Reading a minibinder interface, change by change

The starting design is a minibinder of 94 residues that rests three helices against its target, an acyl carrier protein from an unclassified Streptomyces.

Target sequence: MTETQDTHHLTAAELRPLIRKVWEEVLQYGDFTDDDRFFSLPGGNSLTAVQVMVVLGRETGSKLPMRLIIRHKSVAELAAAIAEQAGR

Starting design: SEEEEEELEKEFEKDIKEMKKFAKNFKKQVKGLSKEERAAEKAFYEAYRDNAKEELREEEKELKKEPSLELKAYIFFLRVAILFFDELIKALSQ

Predicted complex (target, then binder):
Amino acid sequence: MTETQDTHHLTAAELRPLIRKVWEEVLQYGDFTDDDRFFSLPGGNSLTAVQVMVVLGRETGSKLPMRLIIRHKSVAELAAAIAEQAGR
Amino acid sequence: SEEEEEELEKEFEKDIKEMKKFAKNFKKQVKGLSKEERAAEKAFYEAYRDNAKEELREEEKELKKEPSLELKAYIFFLRVAILFFDELIKALSQ
Repeated sequence: MTETQDTHHLTAAELRPLIRKVWEEVLQYGDFTDDDRFFSLPGGNSLTAVQVMVVLGRETGSKLPMRLIIRHKSVAELAAAIAEQAGR
Repeated sequence: SEEEEEELEKEFEKDIKEMKKFAKNFKKQVKGLSKEERAAEKAFYEAYRDNAKEELREEEKELKKEPSLELKAYIFFLRVAILFFDELIKALSQ
């Protein structure tokens, strides 16, 4: 019944809950909004940022550029950036 | 500023300490992987590390041409990423 999903075409809105889940798992902390900045959260640092980008790459099925989380520091911003990477 | 650069260096050293803790735990976690699973994971992290190394070389050249705090911070980030991937690859090569 379930076909192989193409996560490369997830919208920014679909990516937000995925990114939130990944941030919560990596940081072991979930009390934040989509506008809070990763590096201002407990546990947010270069090491956890790398882990986030690797996990997101696995979940979306593509190797995501590490610079995305440096340039797009909130869940909302990162979701938009990843959606653009998958598109044209 | 010199104060901002010192803060970046302190943050980098803190990240290295956290990475050593992570590597110890990761080594334990991968003991349960099959030889094939370890090979697949190793190749995955090697690809990330090789990309990061290539980018680091380019960014270090750019830093020498036009120094900036933002670029220095990104270079530190890349060095953390490379060390992280190297530790994971080493653990998977047992």

The binder's first helix meets target Ser46, Leu47 and Gln51. Its second crosses target Val54, Lys63 and Met66 and forms salt bridges with target Arg58 and Arg67. Its third lays mostly nonpolar side chains over the patch around target Val50.

All structures and binding effects described here come from computer prediction, not from experiment. Each mutant changes only the binder and is compared with the reference, the best design so far, which is initially the starting design.

What does Phe22Tyr/Glu55Gln/Ala81Arg do? Phe22 rests on target Gln51, Glu55 pairs with target Arg67, and Ala81 sits against target Val50.

Result: The mutant is predicted to weaken binding greatly, and it cannot be placed on the target with confidence. Losing a charge pair and crowding arginine against valine are both plausible causes, but the changes cannot be separated.

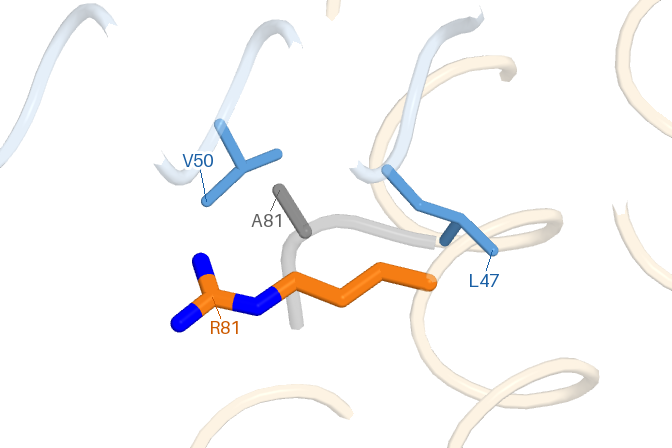
Ala81Arg near target Leu47 and Val50, with the old side chain gray, the new one orange and target residues blue. Dashes in these pictures mark polar contacts in a single prediction; only those that persist from model to model count as bonds in the text.

How does Val80His fare, where the valine lies against target Ser46?

Result: Affinity is expected to fall. Histidine still touches that serine, so the contacts offer little explanation, though a larger, more polar ring may fit less well.

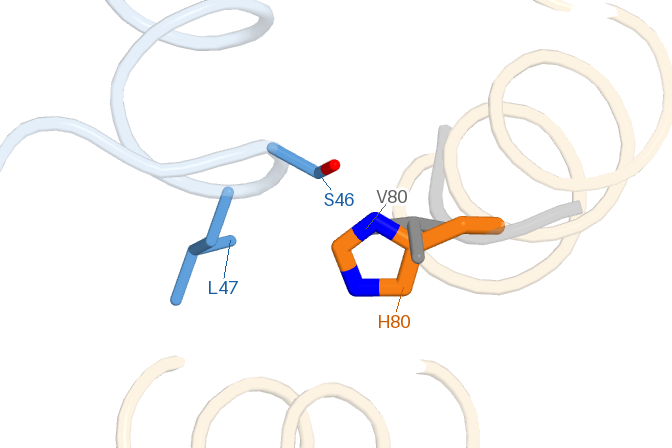
Val80His beside target Ser46 and Leu47.

What follows from Phe44Arg/Tyr45Phe? Phe44 covers target Val54 and Arg58, while Tyr45 only grazes them.

Result: Together these are predicted to weaken binding. Phe45 settles on target Val54, and Arg44 hydrogen-bonds to that valine's backbone. However, Arg44 also brings positive charge close to target Arg58, and repulsion may outweigh the gains.

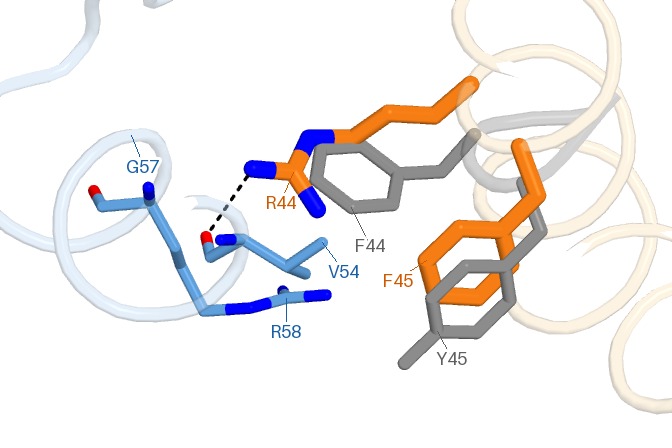
Phe44Arg/Tyr45Phe with target Val54, Gly57 and Arg58.

What happens with Glu55Leu, at the salt bridge to target Arg67?

Result: A large loss of affinity is expected. Leucine finds no lasting contact and cannot complement arginine's charge, which suggests that the acid is an important anchor.

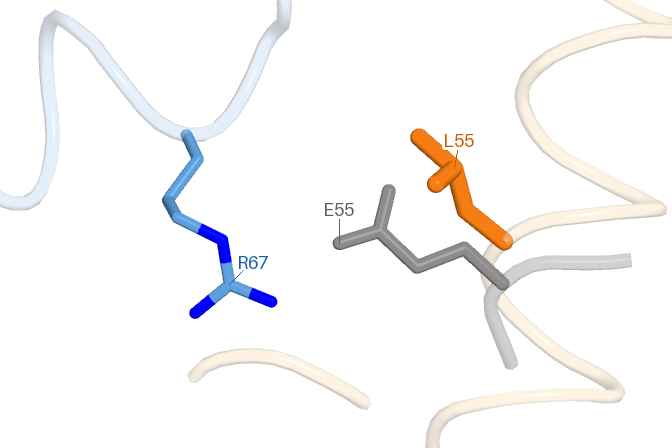
Glu55Leu and target Arg67.

And Glu41Met, where the glutamate pairs with target Arg58?

Result: This change is predicted to weaken binding. Methionine merely brushes the arginine, and its flexible, uncharged chain is probably a poor substitute for a salt bridge.

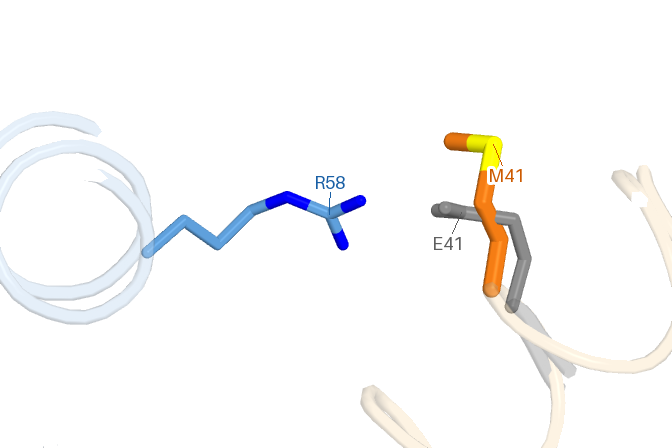
Glu41Met and target Arg58.

What is the effect of Tyr45Asp, given that the tyrosine only skims target Val54 and Arg58?

Result: It is expected to reduce affinity sharply, even though aspartate forms a salt bridge with target Arg58. The ring may supply something the contacts miss, such as shielding the interface or supporting the binder's fold.

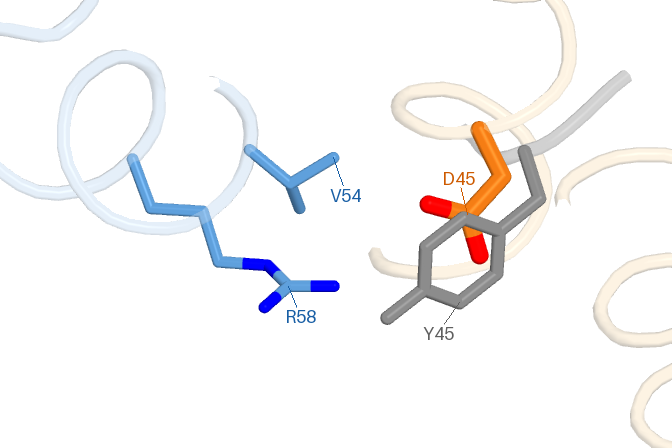
Tyr45Asp with target Val54 and Arg58.

Does Glu11Leu matter, when the glutamate has no stable contact with the target?

Result: Weaker binding is predicted. Leucine makes no stable contact either, while binder Asp15 and Phe77 gain packing on target Ser46 and Ala49, respectively. These contacts do not account for the loss.

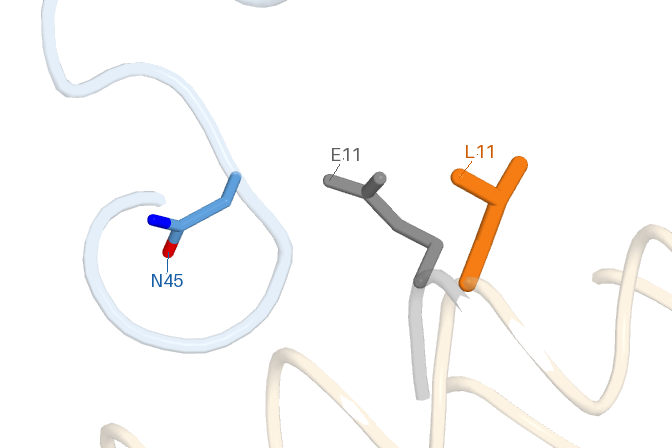
Glu11Leu near target Asn45.

What about Glu18Arg/Phe85Asn? Glu18 lightly touches target Leu47, and Phe85 lies on target Val50 and Val54.

Result: Predicted binding is essentially unchanged. Arg18 skims target Asn45 and Leu47, and Asn85 skims target Val54 and Met66. Binder Asp15 trades its hydrogen bond for packing on target Leu47. Binder Tyr45 closes on target Val54, and binder Tyr48 bonds to the backbone of target Leu64, perhaps compensating for the lost ring.

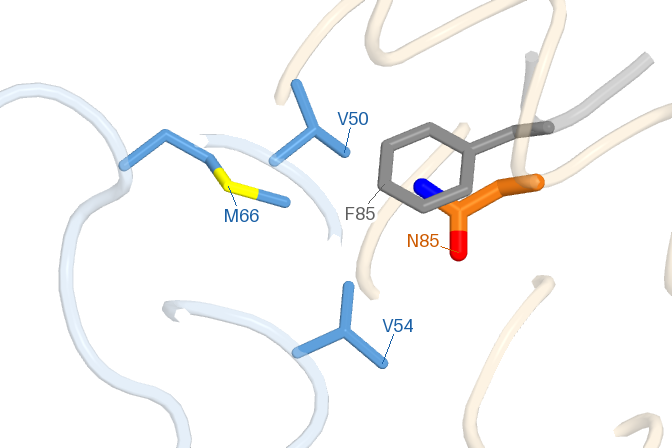
Phe85Asn with target Val50, Val54 and Met66.

How does Tyr45Gln compare, at the ring bordering target Val54 and Arg58?

Result: It is predicted to weaken binding greatly. Glutamine keeps the same faint contacts, so these explain little. Since both an acid and a neutral amide fare badly, the missing ring is the likelier cause.

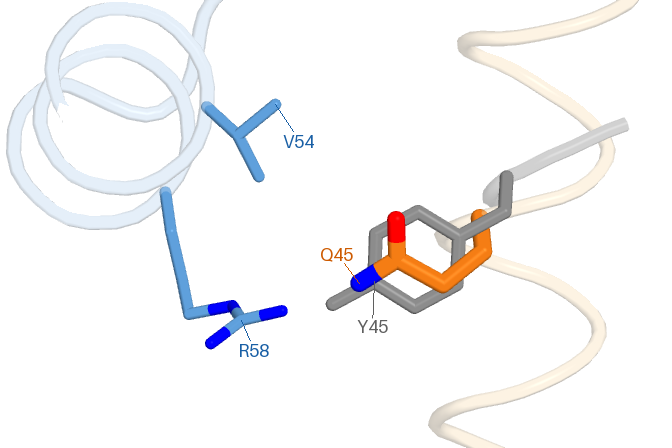
Tyr45Gln with target Val54 and Arg58.

What comes of Glu18Ser/Phe22Met? Glu18 is at the edge of target Leu47, and Phe22 leans on target Gln51.

Result: Affinity is expected to stay about level. Ser18 still grazes target Leu47, Met22 loses steady contact, and binder Asp15 loses its hydrogen bond to target Ser46. Neither lost interaction appears essential.

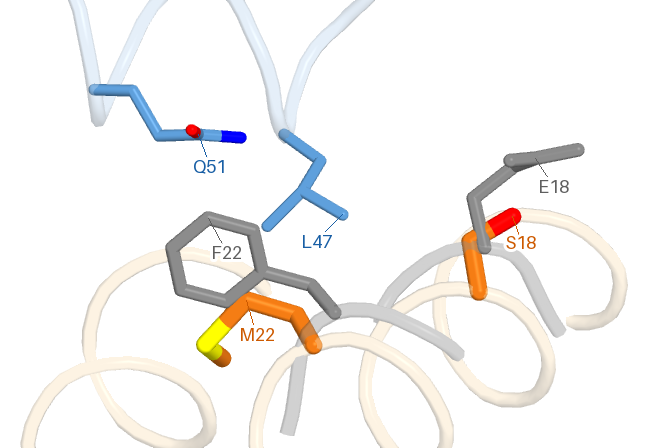
Glu18Ser/Phe22Met with target Leu47 and Gln51.

What does Asp15Asn/Tyr45Phe/Ala47Gly bring? Asp15 hydrogen-bonds to target Ser46, Tyr45 brushes target Val54 and Arg58, and binder Ala47 just reaches target Lys63.

Result: No appreciable change in binding is predicted. Asn15 packs against target Leu47 and bonds to its backbone, Phe45 keeps its light contacts, and Gly47 has none that last. This fits the idea that the ring at binder position 45 matters more than its hydroxyl.

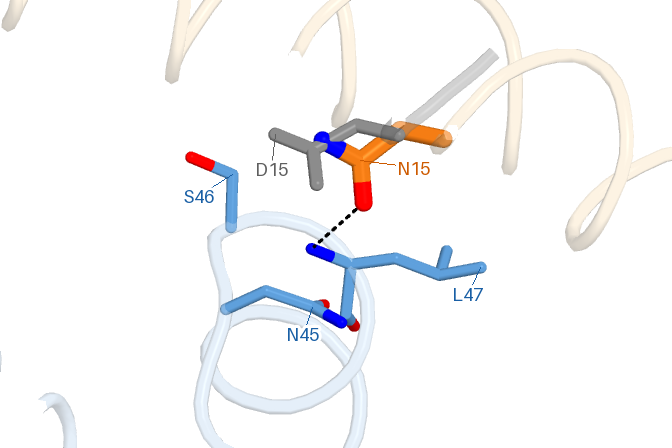
Asp15Asn with target Asn45, Ser46 and Leu47.

How does Asp15Asn/Met19Ile turn out? Asp15 bonds to target Ser46, and Met19 rests against target Leu47.

Result: The pair is predicted to strengthen binding and becomes the reference. Asn15 hydrogen-bonds to the backbone of target Leu47, while Ile19 packs on the same residue. An amide can both donate and accept hydrogen bonds, and the stiffer isoleucine may fit leucine snugly, but neither change is tested alone.

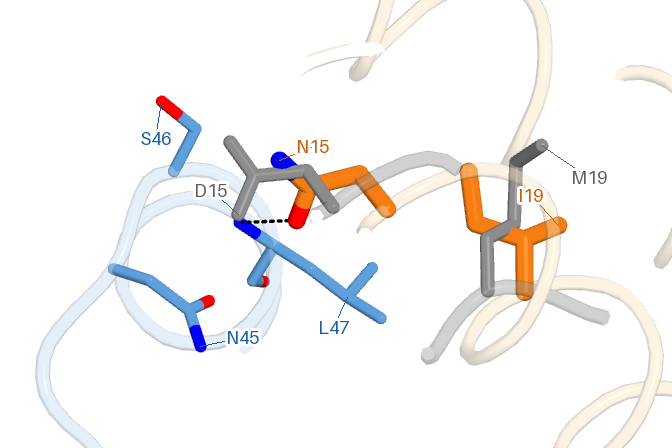
Asp15Asn/Met19Ile with target Asn45, Ser46 and Leu47.

What does the charge reversal Lys90Glu do, at a lysine with no persistent target contact?

Result: Expected affinity hardly moves. Glutamate also stays clear of the target, which probably explains why either charge serves.

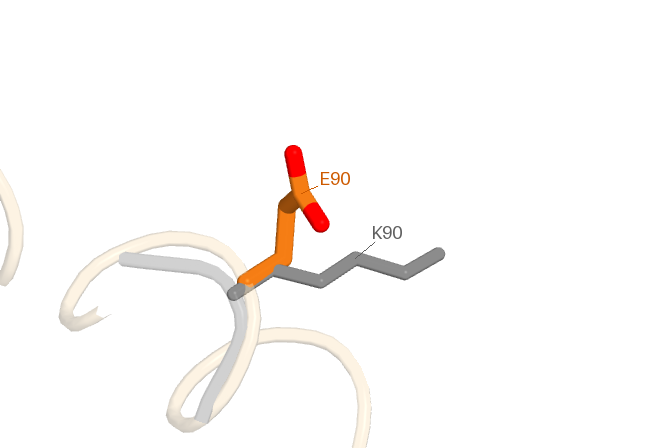
Lys90Glu, with no target residue near enough to be drawn.

What happens with Tyr48Leu, where the tyrosine now spans target Val54 and Lys63?

Result: Binding is predicted to remain much the same. Leucine keeps only the contact with target Val54, so nonpolar cover for that valine may be enough.

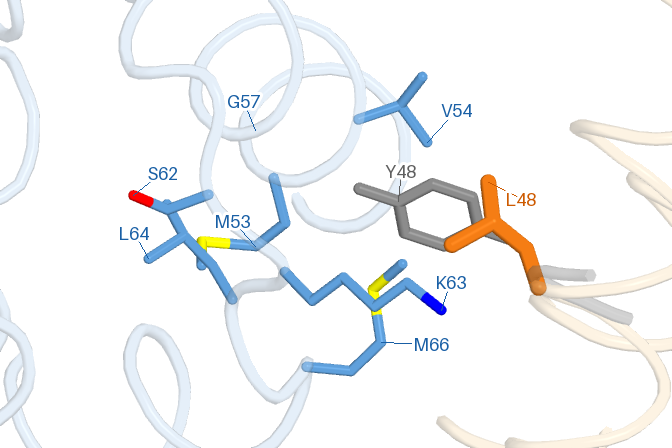
Tyr48Leu near target Val54, Lys63 and Met66.

What is the effect of Tyr74Thr, at a ring lying on target Arg67 and Ile70?

Result: This change is expected to enhance affinity, and it is carried into the reference. Thr74 hydrogen-bonds to target Arg71. Binder Glu55 gains packing on target Pro65 and a bond to the backbone of target Met66, and binder Asn51 reaches target Lys63. Binder Val80 and Phe84 let go of target Leu47 and Gln51, respectively. The smaller side chain may allow the second helix to settle closer.

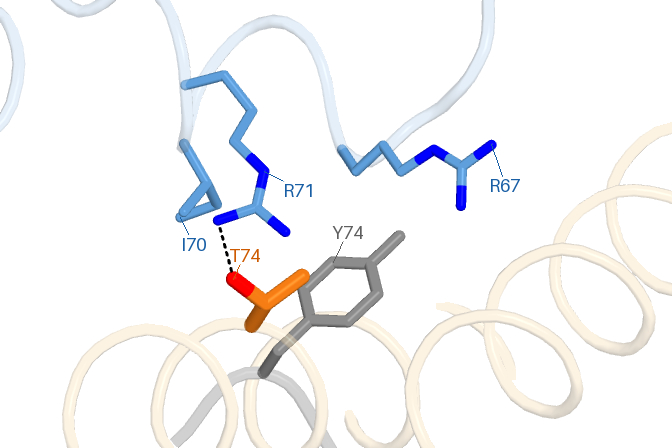
Tyr74Thr with target Arg67, Ile70 and Arg71.

How does Glu18Ala/Phe22Asp/Glu58Gln fare? Glu18 grazes target Leu47, Phe22 touches target Gln51, and binder Glu58 now forms a salt bridge with target Arg67.

Result: Predicted affinity is about equal to that of the reference. Ala18 keeps the faint contact, while Asp22 and Gln58 hydrogen-bond to target Gln51 and Arg67, respectively. Binder Phe84 regains target Gln51, and binder Thr74 loses its bond. The new polar contacts may roughly replace the old interactions.

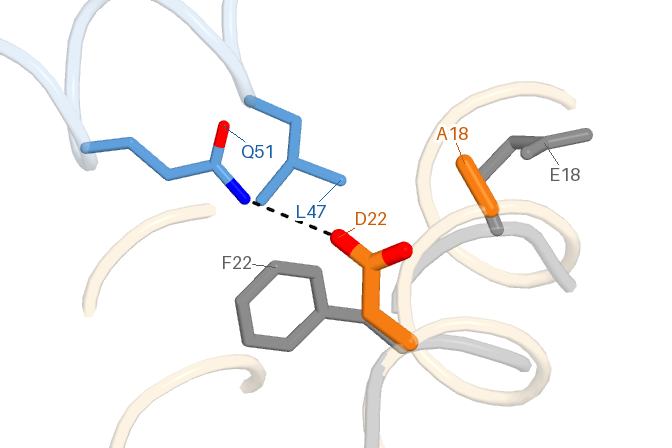
Glu18Ala/Phe22Asp with target Leu47 and Gln51.

What follows from Glu18Tyr/Tyr48Leu/Phe76Leu? Glu18 skims target Leu47, Tyr48 covers target Val54, Lys63 and Met66, and Phe76 brushes target Ser46.

Result: Stronger binding is predicted, and all three changes join the reference. Tyr18 packs on target Asn45 and Leu47, Leu48 keeps target Val54, and Leu76 has no steady contact. Binder Asn15 adds a bond to the backbone of target Ser46 and binder Phe84 returns to target Gln51, while binder Asn51 and Thr74 lose their links to target Lys63 and Arg71. Tyr48Leu alone made little difference earlier, so the broad ring of Tyr18 is a plausible contributor, though its effect is not isolated.

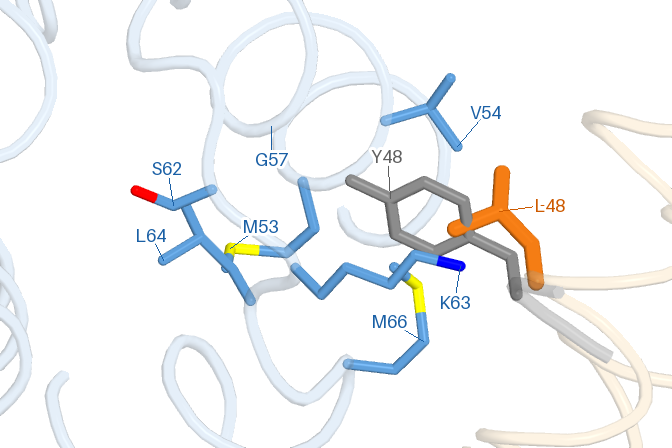
Tyr48Leu near target Val54, Lys63 and Met66.

What does Glu58Ile do, where the binder's glutamate pairs with target Arg67?

Result: The change is expected to leave affinity largely unaltered. Isoleucine makes no lasting contact, and binder Glu55 loses its packing on that arginine. This salt bridge seems dispensable, perhaps because other acids lie nearby.

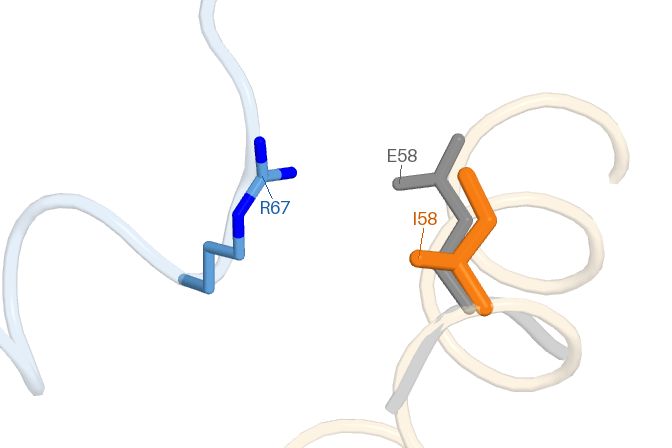
Glu58Ile and target Arg67.

And Tyr45Phe/Leu48Ala/Phe85Tyr? Tyr45 now hydrogen-bonds to target Arg58, Leu48 rests on target Val54, and Phe85 covers target Val50, Val54 and Met66.

Result: The combination is predicted to weaken binding. Phe45 loses the hydrogen bond, Ala48 falls out of contact, and Tyr85 keeps both valines but not the methionine. Thinner cover around target Val54 may be responsible, although no single change can be blamed.

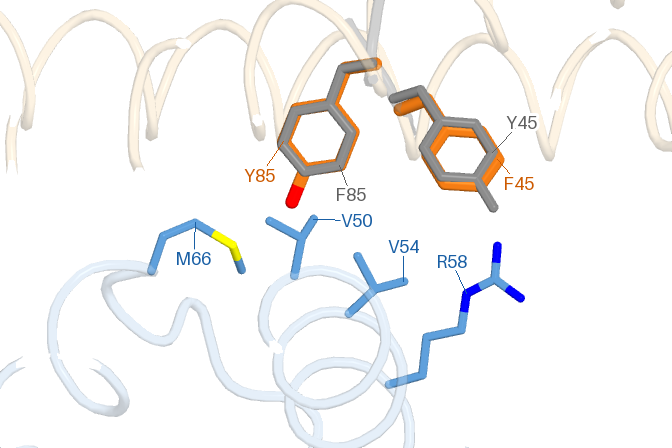
Tyr45Phe and Phe85Tyr with target Val50, Val54, Arg58 and Met66.

The best design overall carries Asp15Asn/Glu18Tyr/Met19Ile/Tyr48Leu/Tyr74Thr/Phe76Leu. It is predicted to bind far more strongly than the starting design, and its interface is modelled with confidence.

Final design: SEEEEEELEKEFEKNIKYIKKFAKNFKKQVKGLSKEERAAEKAFYEALRDNAKEELREEEKELKKEPSLELKATILFLRVAILFFDELIKALSQ

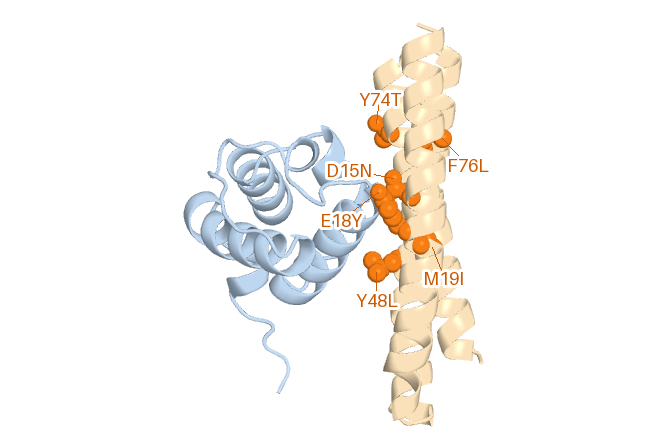
The whole final complex, with the target pale blue, the binder pale orange and side chains that differ from the start as orange spheres.

For this target, the predictions favor a nonpolar center flanked by acids. Binder Phe44, Leu48, Phe77, Val80, Ala81, Phe84 and Phe85 cover the surface running from target Ser46 through Val50 and Val54 to Met66 and Ile70, though not all are shown to be essential. On either side, binder Glu41 meets target Arg58 and binder Glu55 meets target Arg67, with binder Glu59 also pairing with target Arg67 and Arg71. Around target Leu47, the favored set is an amide at binder position 15, an aromatic ring at 18 and a branched nonpolar side chain at 19.

Elsewhere on the binder, the predictions favor a ring at position 45 and the smaller threonine over tyrosine at 74, while positions 22, 58 and 90 appear tolerant. They argue against nonpolar replacements for Glu11, Glu41 or Glu55, against histidine at 80 and, less certainly, against arginine at 44 or 81.